# Mutating a minibinder against a bacterial DUF1330 protein

The target is a bacterial DUF1330 domain-containing protein.

Target sequence: MIVFEYRFDVLPGKLAEYEKYTKGPGKDLWLKYPGVKSYRVYKSIFGGSTPQRVIQVEVESLDALEKIFSDKKFQKAKEKFHSLVTNVSDSILTVVREGEKK

Starting binder: SKIEEKIAYFERDQKNELKMFLTAIPILLEHDLENAEEEYLVLGKITKEEYERKAKKIIKYYGNKLERVLIHYAQHYIDFGKEIAELKKQ

Backbone model:
Amino acid sequence: MIVFEYRFDVLPGKLAEYEKYTKGPGKDLWLKYPGVKSYRVYKSIFGGSTPQRVIQVEVESLDALEKIFSDKKFQKAKEKFHSLVTNVSDSILTVVREGEKK
Amino acid sequence: SKIEEKIAYFERDQKNELKMFLTAIPILLEHDLENAEEEYLVLGKITKEEYERKAKKIIKYYGNKLERVLIHYAQHYIDFGKEIAELKKQ
């Protein structure tokens, strides 16, 4: 299990379009790829991290993530998303340690 | 121009994606090998033979991933070049 995480700020005047995109087309596209387990959109409400917005996608493997990035439909959707945002930073996270509440 | 902006976006974006995967592969390879070594040397969960087989599979997996990443990003550049050529005909 890995998490693909991208951080960004929404461009001035693009907030409504960004919100529509992440509520619908962007979310739906991610969730239909094999190996995607979850999609979460965050906004910072306290603390000095910039960029202020975060999207996290849980994916079962690096192989699954690479196959998504190789898809032409994904690349076009990504270009659309980049037209709405700025200061984009990508990260890949892996689990080092975890616990569950009984 | 709009074509020049498209080229600049593509090159920056695809270079970042390639860097991301090429950076991630050796880090995940090291992480997976360290976990396998811990299973053998610290936890005693697997035998030396099981560890050696697991380590070989891990190395092969990430070697194959590296090859696929390079092929996929080369294909992205080829496909993009065709797209730009079509736009220049308009």
């Amino acid at each position: 299990m890995i998490v693909f995480e991208y951080r960004f700020d929404v461009l001035p005047g693009k907030l409504a379009e960004y919100e529509k995109y992440t509520k619908g087309p962007g979310k739906d596209l991610w969730l239909k790829y094999p190996g995607v387990k979850s999609y979460r959109v965050y906004k910072s409400i306290f603390g000095g991290s910039t960029p202020q917005r975060v999207i996290q996608v849980e994916v079962e493997s690096l192989d699954a993530l690479e196959k998504i990035f190789s898809d032409k439909k994904f690349q076009k959707a990504k270009e659309k998303f980049h037209s709405l945002v700025t200061n984009v930073s990508d990260s890949i996270l892996t689990v080092v340690r975890e616990g569950e509440k009984k | 121009s709009k074509i020049e902006e498209k080229i600049a976006y593509f090159e920056r974006d695809q270079k970042n994606e390639l860097k991301m995967f090429l950076t991630a592969i050796p880090i995940l390879l090291e992480h997976d090998l360290e976990n396998a070594e811990e299973e053998y040397l610290v936890l005693g969960k697997i035998t030396k033979e099981e560890y050696e087989r697991k380590a070989k599979k891990i190395i092969k997996y990430y070697g194959n991933k590296l090859e696929r990443v390079l092929i996929h990003y080369a294909q992205h550049y080829i496909d993009f070049g065709k797209e730009i050529a079509e736009l220049k005909k308009q």

All structures and binding outcomes here are computed predictions, not measurements.

## Glu17Thr

Problem: Binder Glu17, in helix 1, touches target Phe69, hydrogen-bonds to Gln75 and forms a salt bridge with Lys78. Could Glu17Thr weaken the interaction?

Solution: Unlikely; predicted binding strengthens, making this the best design so far. Thr17 hydrogen-bonds to target Lys78, and binder Asp13 now packs against that lysine. The shorter side chain may leave it room to settle.

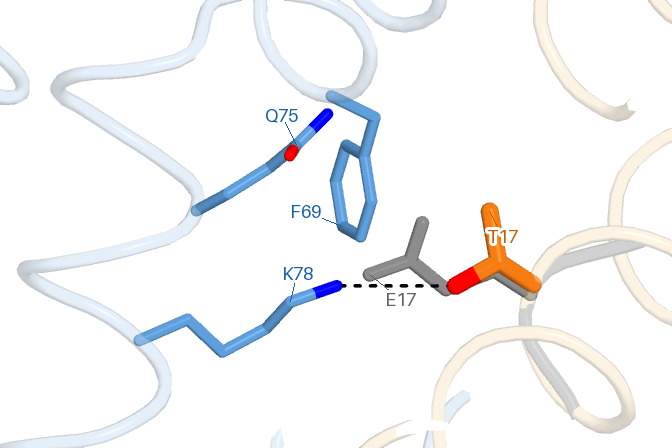
Glu17Thr near target Phe69, Gln75 and Lys78, with the old side chain gray, the new one orange and target residues blue. Each close-up shows one of several predicted models, with close polar atoms joined by dashes; some don't hold up in repeat predictions, and the text doesn't count them.

## Lys6Arg, Asp13His, Arg68Tyr

Problem: The original residues all form salt bridges: binder Lys6 with target Glu79, Asp13 with Lys78, and Arg68 with Asp63 and Glu66. Which way do these mutations shift affinity?

Solution: Sharply downward, by prediction, and the model cannot place the binder reliably. Removing the charges at binder positions 13 and 68 is a plausible cause.

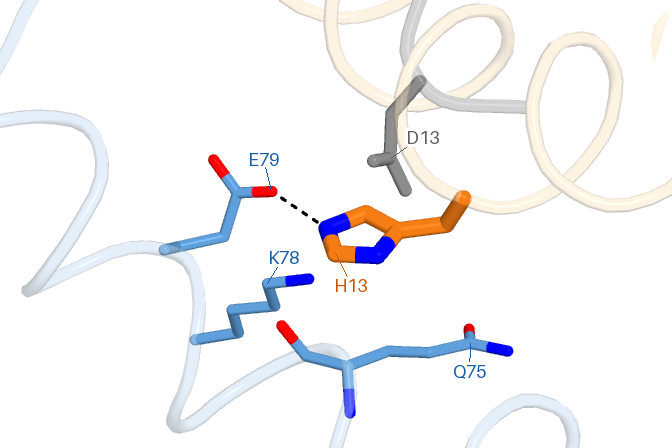
Asp13His near target Gln75, Lys78 and Glu79.

## His31Arg, Lys65Val

Problem: Binder His31 grazes target Val95, while Lys65, in helix 2, pairs with target Asp63. What is the effect of His31Arg with Lys65Val?

Solution: Positive. The predicted gain is large, and both mutations carry forward. Arg31 hydrogen-bonds to target Thr94, Val65 rests against Leu62, Asp63 and Glu66, and binder Tyr61 and Tyr62 join the interface. Broader packing around target Leu62 may outweigh the lost salt bridge, though neither mutation is tested alone.

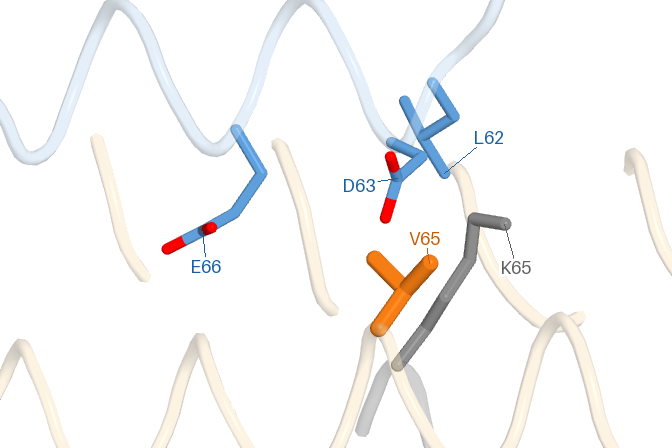
Lys65Val near target Leu62, Asp63 and Glu66.

## Phe21Tyr

Problem: Binder Phe21 nestles among target Leu62, Leu65, Glu66 and Phe69. Would Phe21Tyr bind any differently from the best design so far?

Solution: Yes, much more weakly in the prediction. Tyr21 hydrogen-bonds to the target backbone at Leu65 and Glu66 but stops packing against Leu65 and Phe69. This greasy pocket seems to accommodate a hydroxyl poorly.

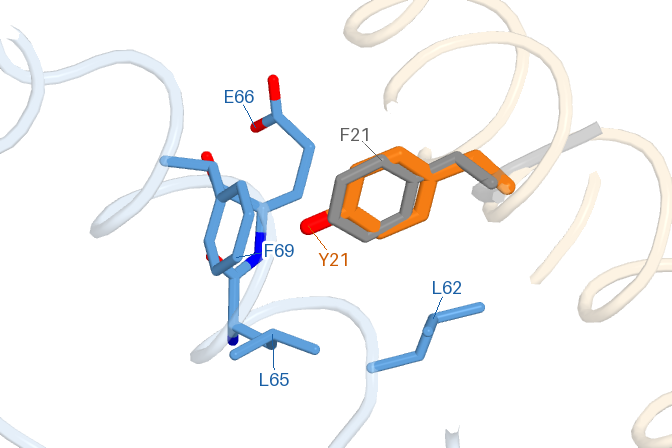
Phe21Tyr near target Leu62, Leu65, Glu66 and Phe69.

## Ile59Thr, Val69Phe, Tyr73Ala

Problem: Binder Val69 leans on target Glu66, while Ile59 and Tyr73 make no lasting target contact. Can these mutations be regarded as beneficial?

Solution: Yes, predicted binding improves, and this becomes the best design so far. Binder Phe69 still meets target Glu66, perhaps covering more of it. A few contacts elsewhere disappear, so the contacts alone do not explain the gain.

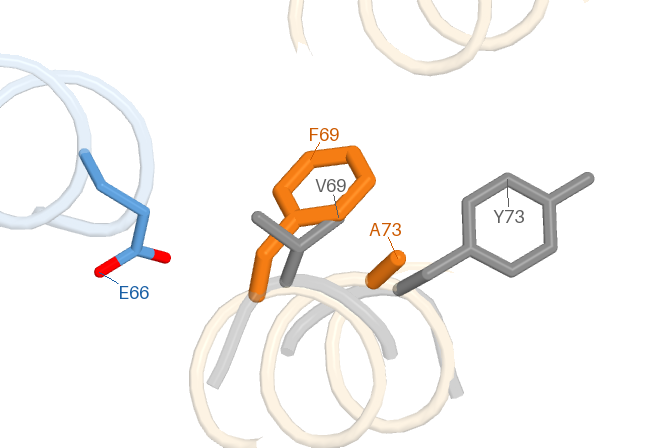
Val69Phe and Tyr73Ala, with target Glu66.

## Lys15Arg, Gly63Ala, His76Asn

Problem: Of the original binder residues, only His76 steadily touches the target, hydrogen-bonding to Gln75. True or false: this mutant binds more weakly.

Solution: False; predicted binding barely shifts, and the mutant is not kept. Asn76 hydrogen-bonds to target Gln75 and Lys72, so an amide appears to be an adequate substitute.

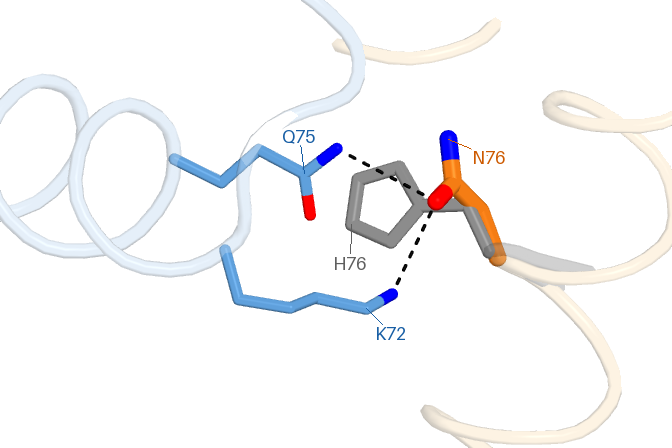
His76Asn near target Lys72 and Gln75.

## Ala24Trp, Ile25Ala

Problem: Binder Ala24 sits against target Leu62, which Ile25 only brushes. Could Ala24Trp with Ile25Ala weaken the interaction?

Solution: Yes, it likely weakens it greatly. Trp24 contacts target Ile92 instead of Leu62. The bulky ring may not fit the alanine's space, although trimming Ile25 could also matter.

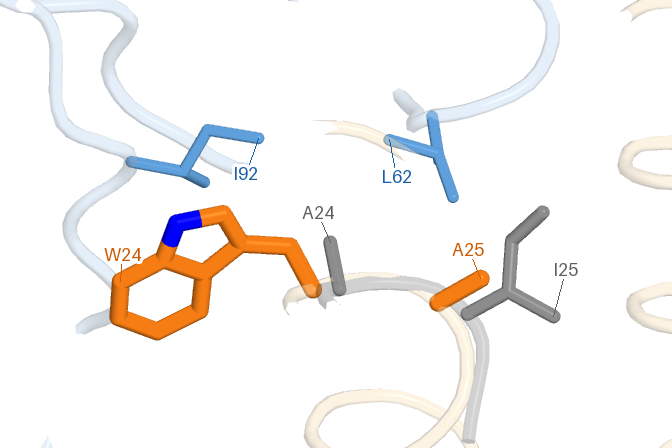
Ala24Trp and Ile25Ala near target Leu62 and Ile92.

## Arg68Lys, Phe69Val, Ile71Glu

Problem: Binder Arg68 bridges target Asp63 and Glu66, Phe69 lies against Glu66, and Ile71 has no stable target contact. Which way does affinity move?

Solution: Downward; affinity likely drops. Lys68 keeps the salt bridge to target Asp63 but loses Glu66, which Val69 still touches. Thinner coverage of Glu66 could contribute, but the mutations cannot be separated here.

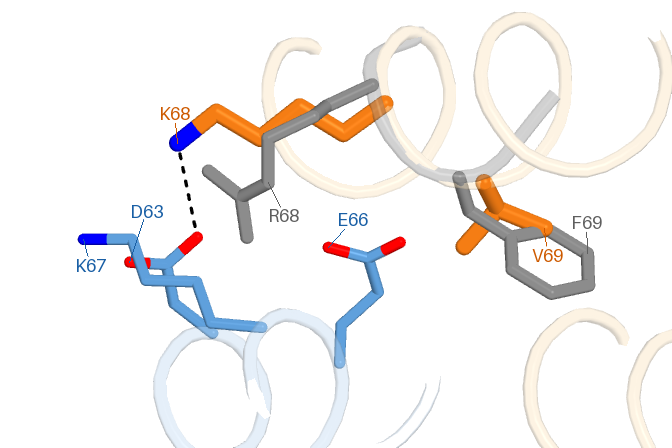
Arg68Lys and Phe69Val near target Asp63, Glu66 and Lys67.

## Met20Ile

Problem: Binder Met20 contacts target Phe4, Phe69 and Ile92. What is the effect of Met20Ile?

Solution: Neutral, by prediction, so Met20 stays. Ile20 packs against target Asp90 and Ile92 instead of reaching the phenylalanines. This site apparently accepts different hydrophobic shapes.

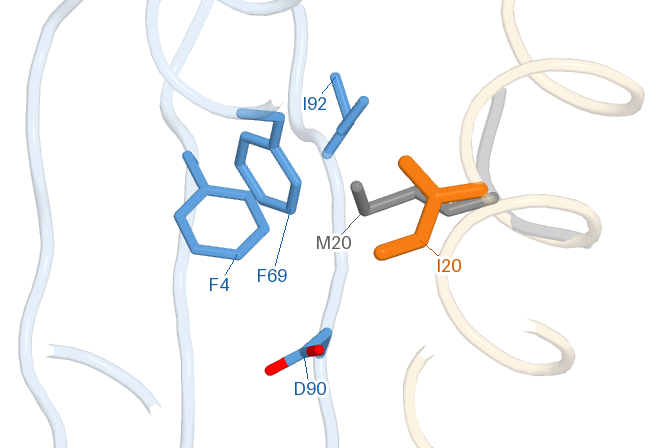
Met20Ile near target Phe4, Phe69, Asp90 and Ile92.

## Lys15Arg, His76Asn, Lys88Glu

Problem: Binder His76 hydrogen-bonds to target Gln75, while Lys15 and Lys88 have no regular target partner. Would this mutant bind differently from the best design so far?

Solution: Yes, far more weakly in the model. Asn76 again reaches target Lys72 and Gln75, but binder Lys6 loses its salt bridge to target Glu79. Lys15Arg and His76Asn were tolerated earlier, so suspicion falls on Lys88Glu, although Glu88 makes no steady target contact.

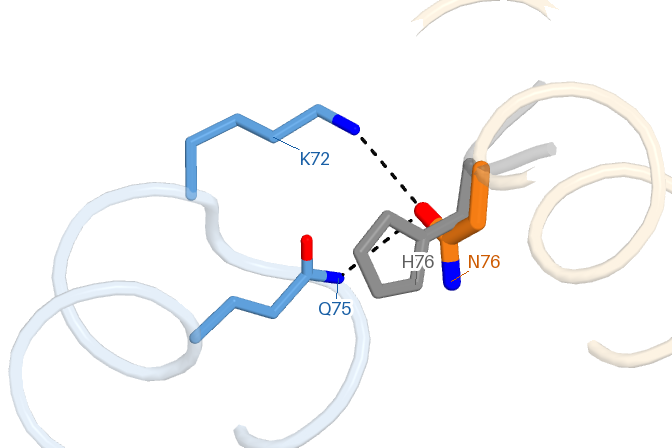
His76Asn beside target Lys72 and Gln75.

## Arg68Lys, Lys88Glu

Problem: Binder Arg68 pairs with target Asp63 and Glu66, and Lys88 lies outside the interface. Is this pair of mutations beneficial?

Solution: No, it is predicted to be highly detrimental. Lys68 gives up target Glu66, and binder Asn16 loses its hydrogen bond to target Asp90. Lys88Glu again accompanies a steep drop, perhaps through overall charge or the binder's fold; its contacts offer no explanation.

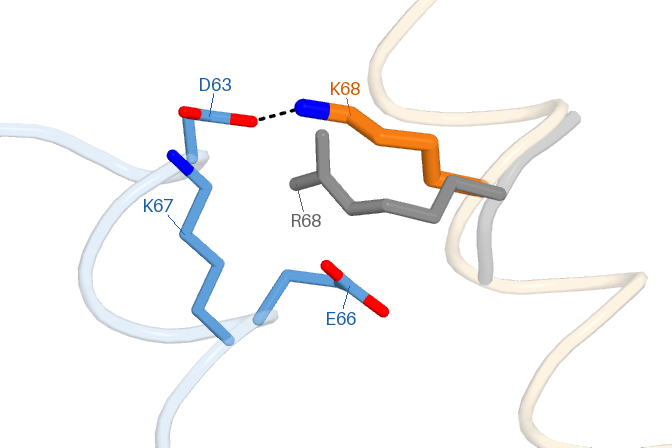
Arg68Lys near target Asp63, Glu66 and Lys67.

## Lys15Arg, Arg68Lys

Problem: Binder Lys15 does not engage the target, while Arg68 holds target Asp63 and Glu66. True or false: these mutations weaken binding.

Solution: False; modelled binding hardly changes, and the mutant is set aside. Lys68 retains target Asp63, and binder His72 now packs against target Glu66. Lysine therefore seems sufficient, pointing to its companion mutations in the earlier losses.

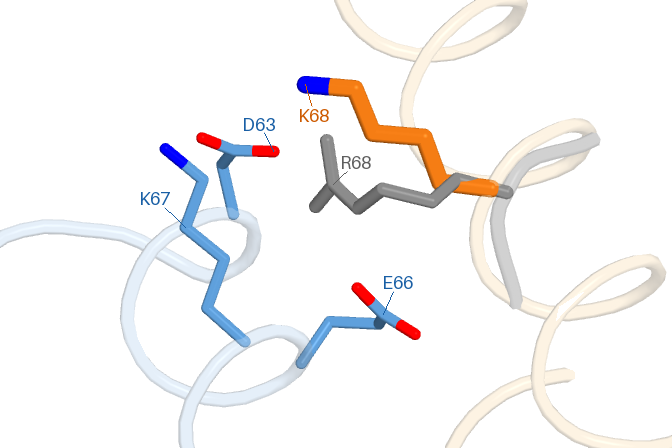
Arg68Lys beside target Asp63, Glu66 and Lys67.

## Phe21Lys, His76Phe, Asp79Asn

Problem: Binder Phe21 fills the pocket by target Leu65 and Phe69, His76 hydrogen-bonds to target Gln75, and Asp79 pairs with target Lys72. Could these mutations weaken the interaction?

Solution: Yes, likely by a wide margin, and no dependable bound structure emerges. A charge in the hydrophobic pocket is the leading suspect, given the tyrosine result, but the other mutations also remove polar partners.

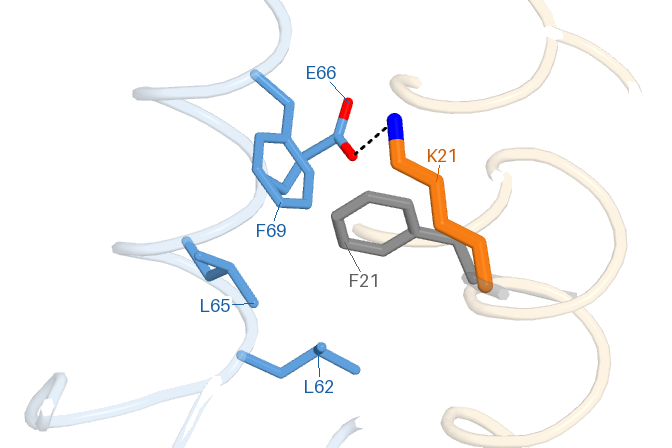
Phe21Lys near target Leu62, Leu65, Glu66 and Phe69.

## Tyr77Gln

Problem: Binder Tyr77, in helix 2, makes no persistent target contact. Which way does Tyr77Gln shift affinity?

Solution: Neither way; affinity is likely about unchanged, and Tyr77 stays. Gln77 also remains clear of the target, which probably explains the tolerance.

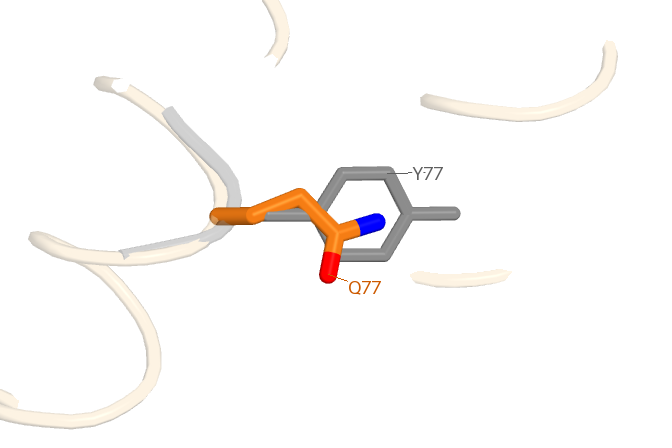
Tyr77Gln, with no target residue close enough to draw.

## Lys60Glu

Problem: Binder Lys60, also in helix 2, lacks a steady target partner. What does Lys60Glu do to binding?

Solution: Little, the model predicts, and it is not adopted. Glu60 does not engage the target either. Reversing a charge outside the interface thus seems harmless here, so any penalty at binder position 88 probably depends on location.

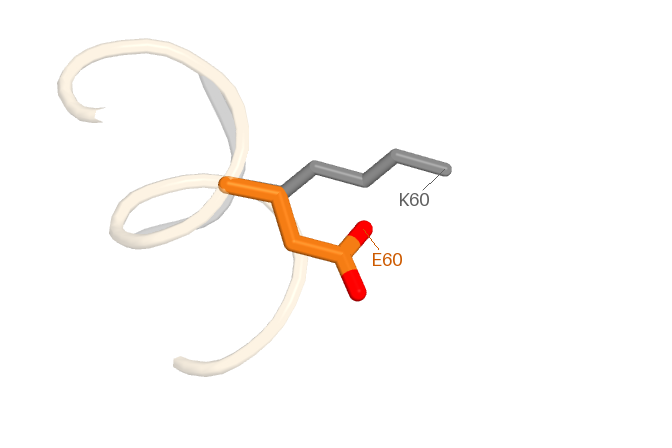
Lys60Glu, with no target residue near enough to show.

## Tyr9Met, Leu28Ala, Arg31Gln

Problem: Binder Tyr9 rests on target Glu79 and His82, Leu28 covers Leu62 and Thr94, and Arg31 hydrogen-bonds to the Val95 backbone. Would this mutant bind any differently?

Solution: Yes, predicted binding is far weaker. Met9, Ala28 and Gln31 only skim target His82, Leu62 and Thr94, respectively. Helix 1 probably loses its grip at both ends, though each mutation's share is unknown.

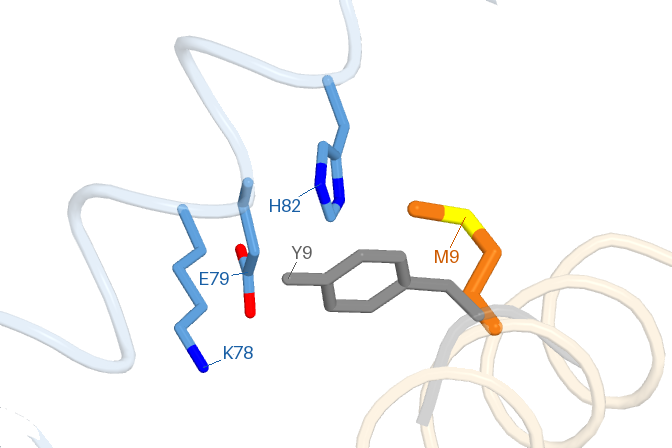
Tyr9Met near target Lys78, Glu79 and His82.

## Lys6Arg, Phe69Asn, His72Ser

Problem: Binder Lys6 pairs with target Glu79, Phe69 lies against target Glu66, and His72 hydrogen-bonds to target Glu66 and Ser70. Are these mutations beneficial?

Solution: No, they are expected to be very detrimental. Arg6 keeps its salt bridge, Asn69 hydrogen-bonds to target Glu66, and Ser72 holds only target Ser70. The new hydrogen bonding may not make up for losing the rings around Glu66.

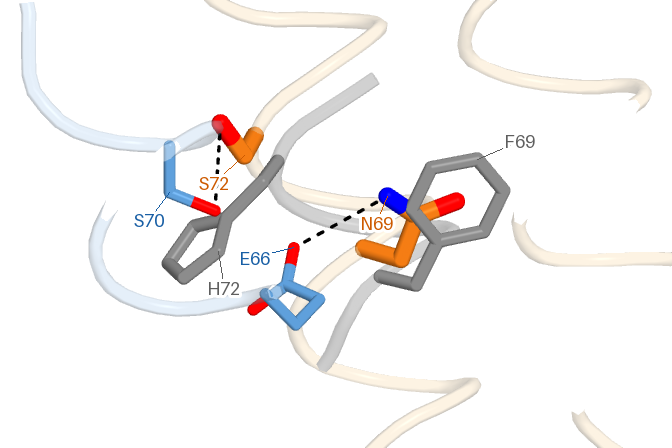
His72Ser and Phe69Asn near target Glu66 and Ser70.

## What this target wants

The best design overall carries Glu17Thr, His31Arg, Ile59Thr, Lys65Val, Val69Phe and Tyr73Ala. It is predicted to bind far better than the starting binder, with a confidently modelled interface.

Final binder: SKIEEKIAYFERDQKNTLKMFLTAIPILLERDLENAEEEYLVLGKITKEEYERKAKKITKYYGNVLERFLIHAAQHYIDFGKEIAELKKQ

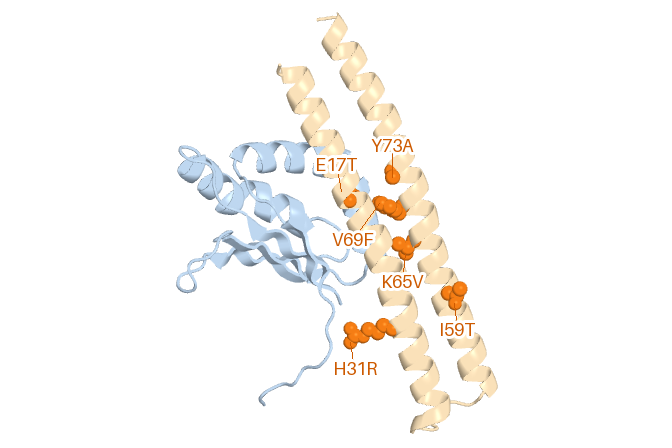
The final complex, with the target pale blue, the binder pale orange and side chains that differ from the start as orange spheres.

The predictions favor a hydrophobic center on binder helix 1: phenylalanine at 21 against target Leu62, Leu65 and Phe69, and methionine or isoleucine at 20 against target Ile92. Threonine is preferred to glutamate at binder position 17. Combined mutants suggest keeping Ala24 small and retaining the reach of Tyr9, Leu28 and Arg31.

On helix 2, the favored design places Val65 by target Leu62, and Phe69 and His72 by target Glu66. Arginine or lysine at 68 pairs with target Asp63, and histidine or asparagine at 76 hydrogen-bonds to target Gln75. Complementary charges line the rim, including binder Lys6, Asp13 and Asp79 opposite target Glu79, Lys78 and Lys72.

The predictions argue most clearly against polar groups at binder position 21. Less directly, they discourage bulk at 24, stripping the rim's charges, and glutamate at 88, even though that position makes no steady contact with the target.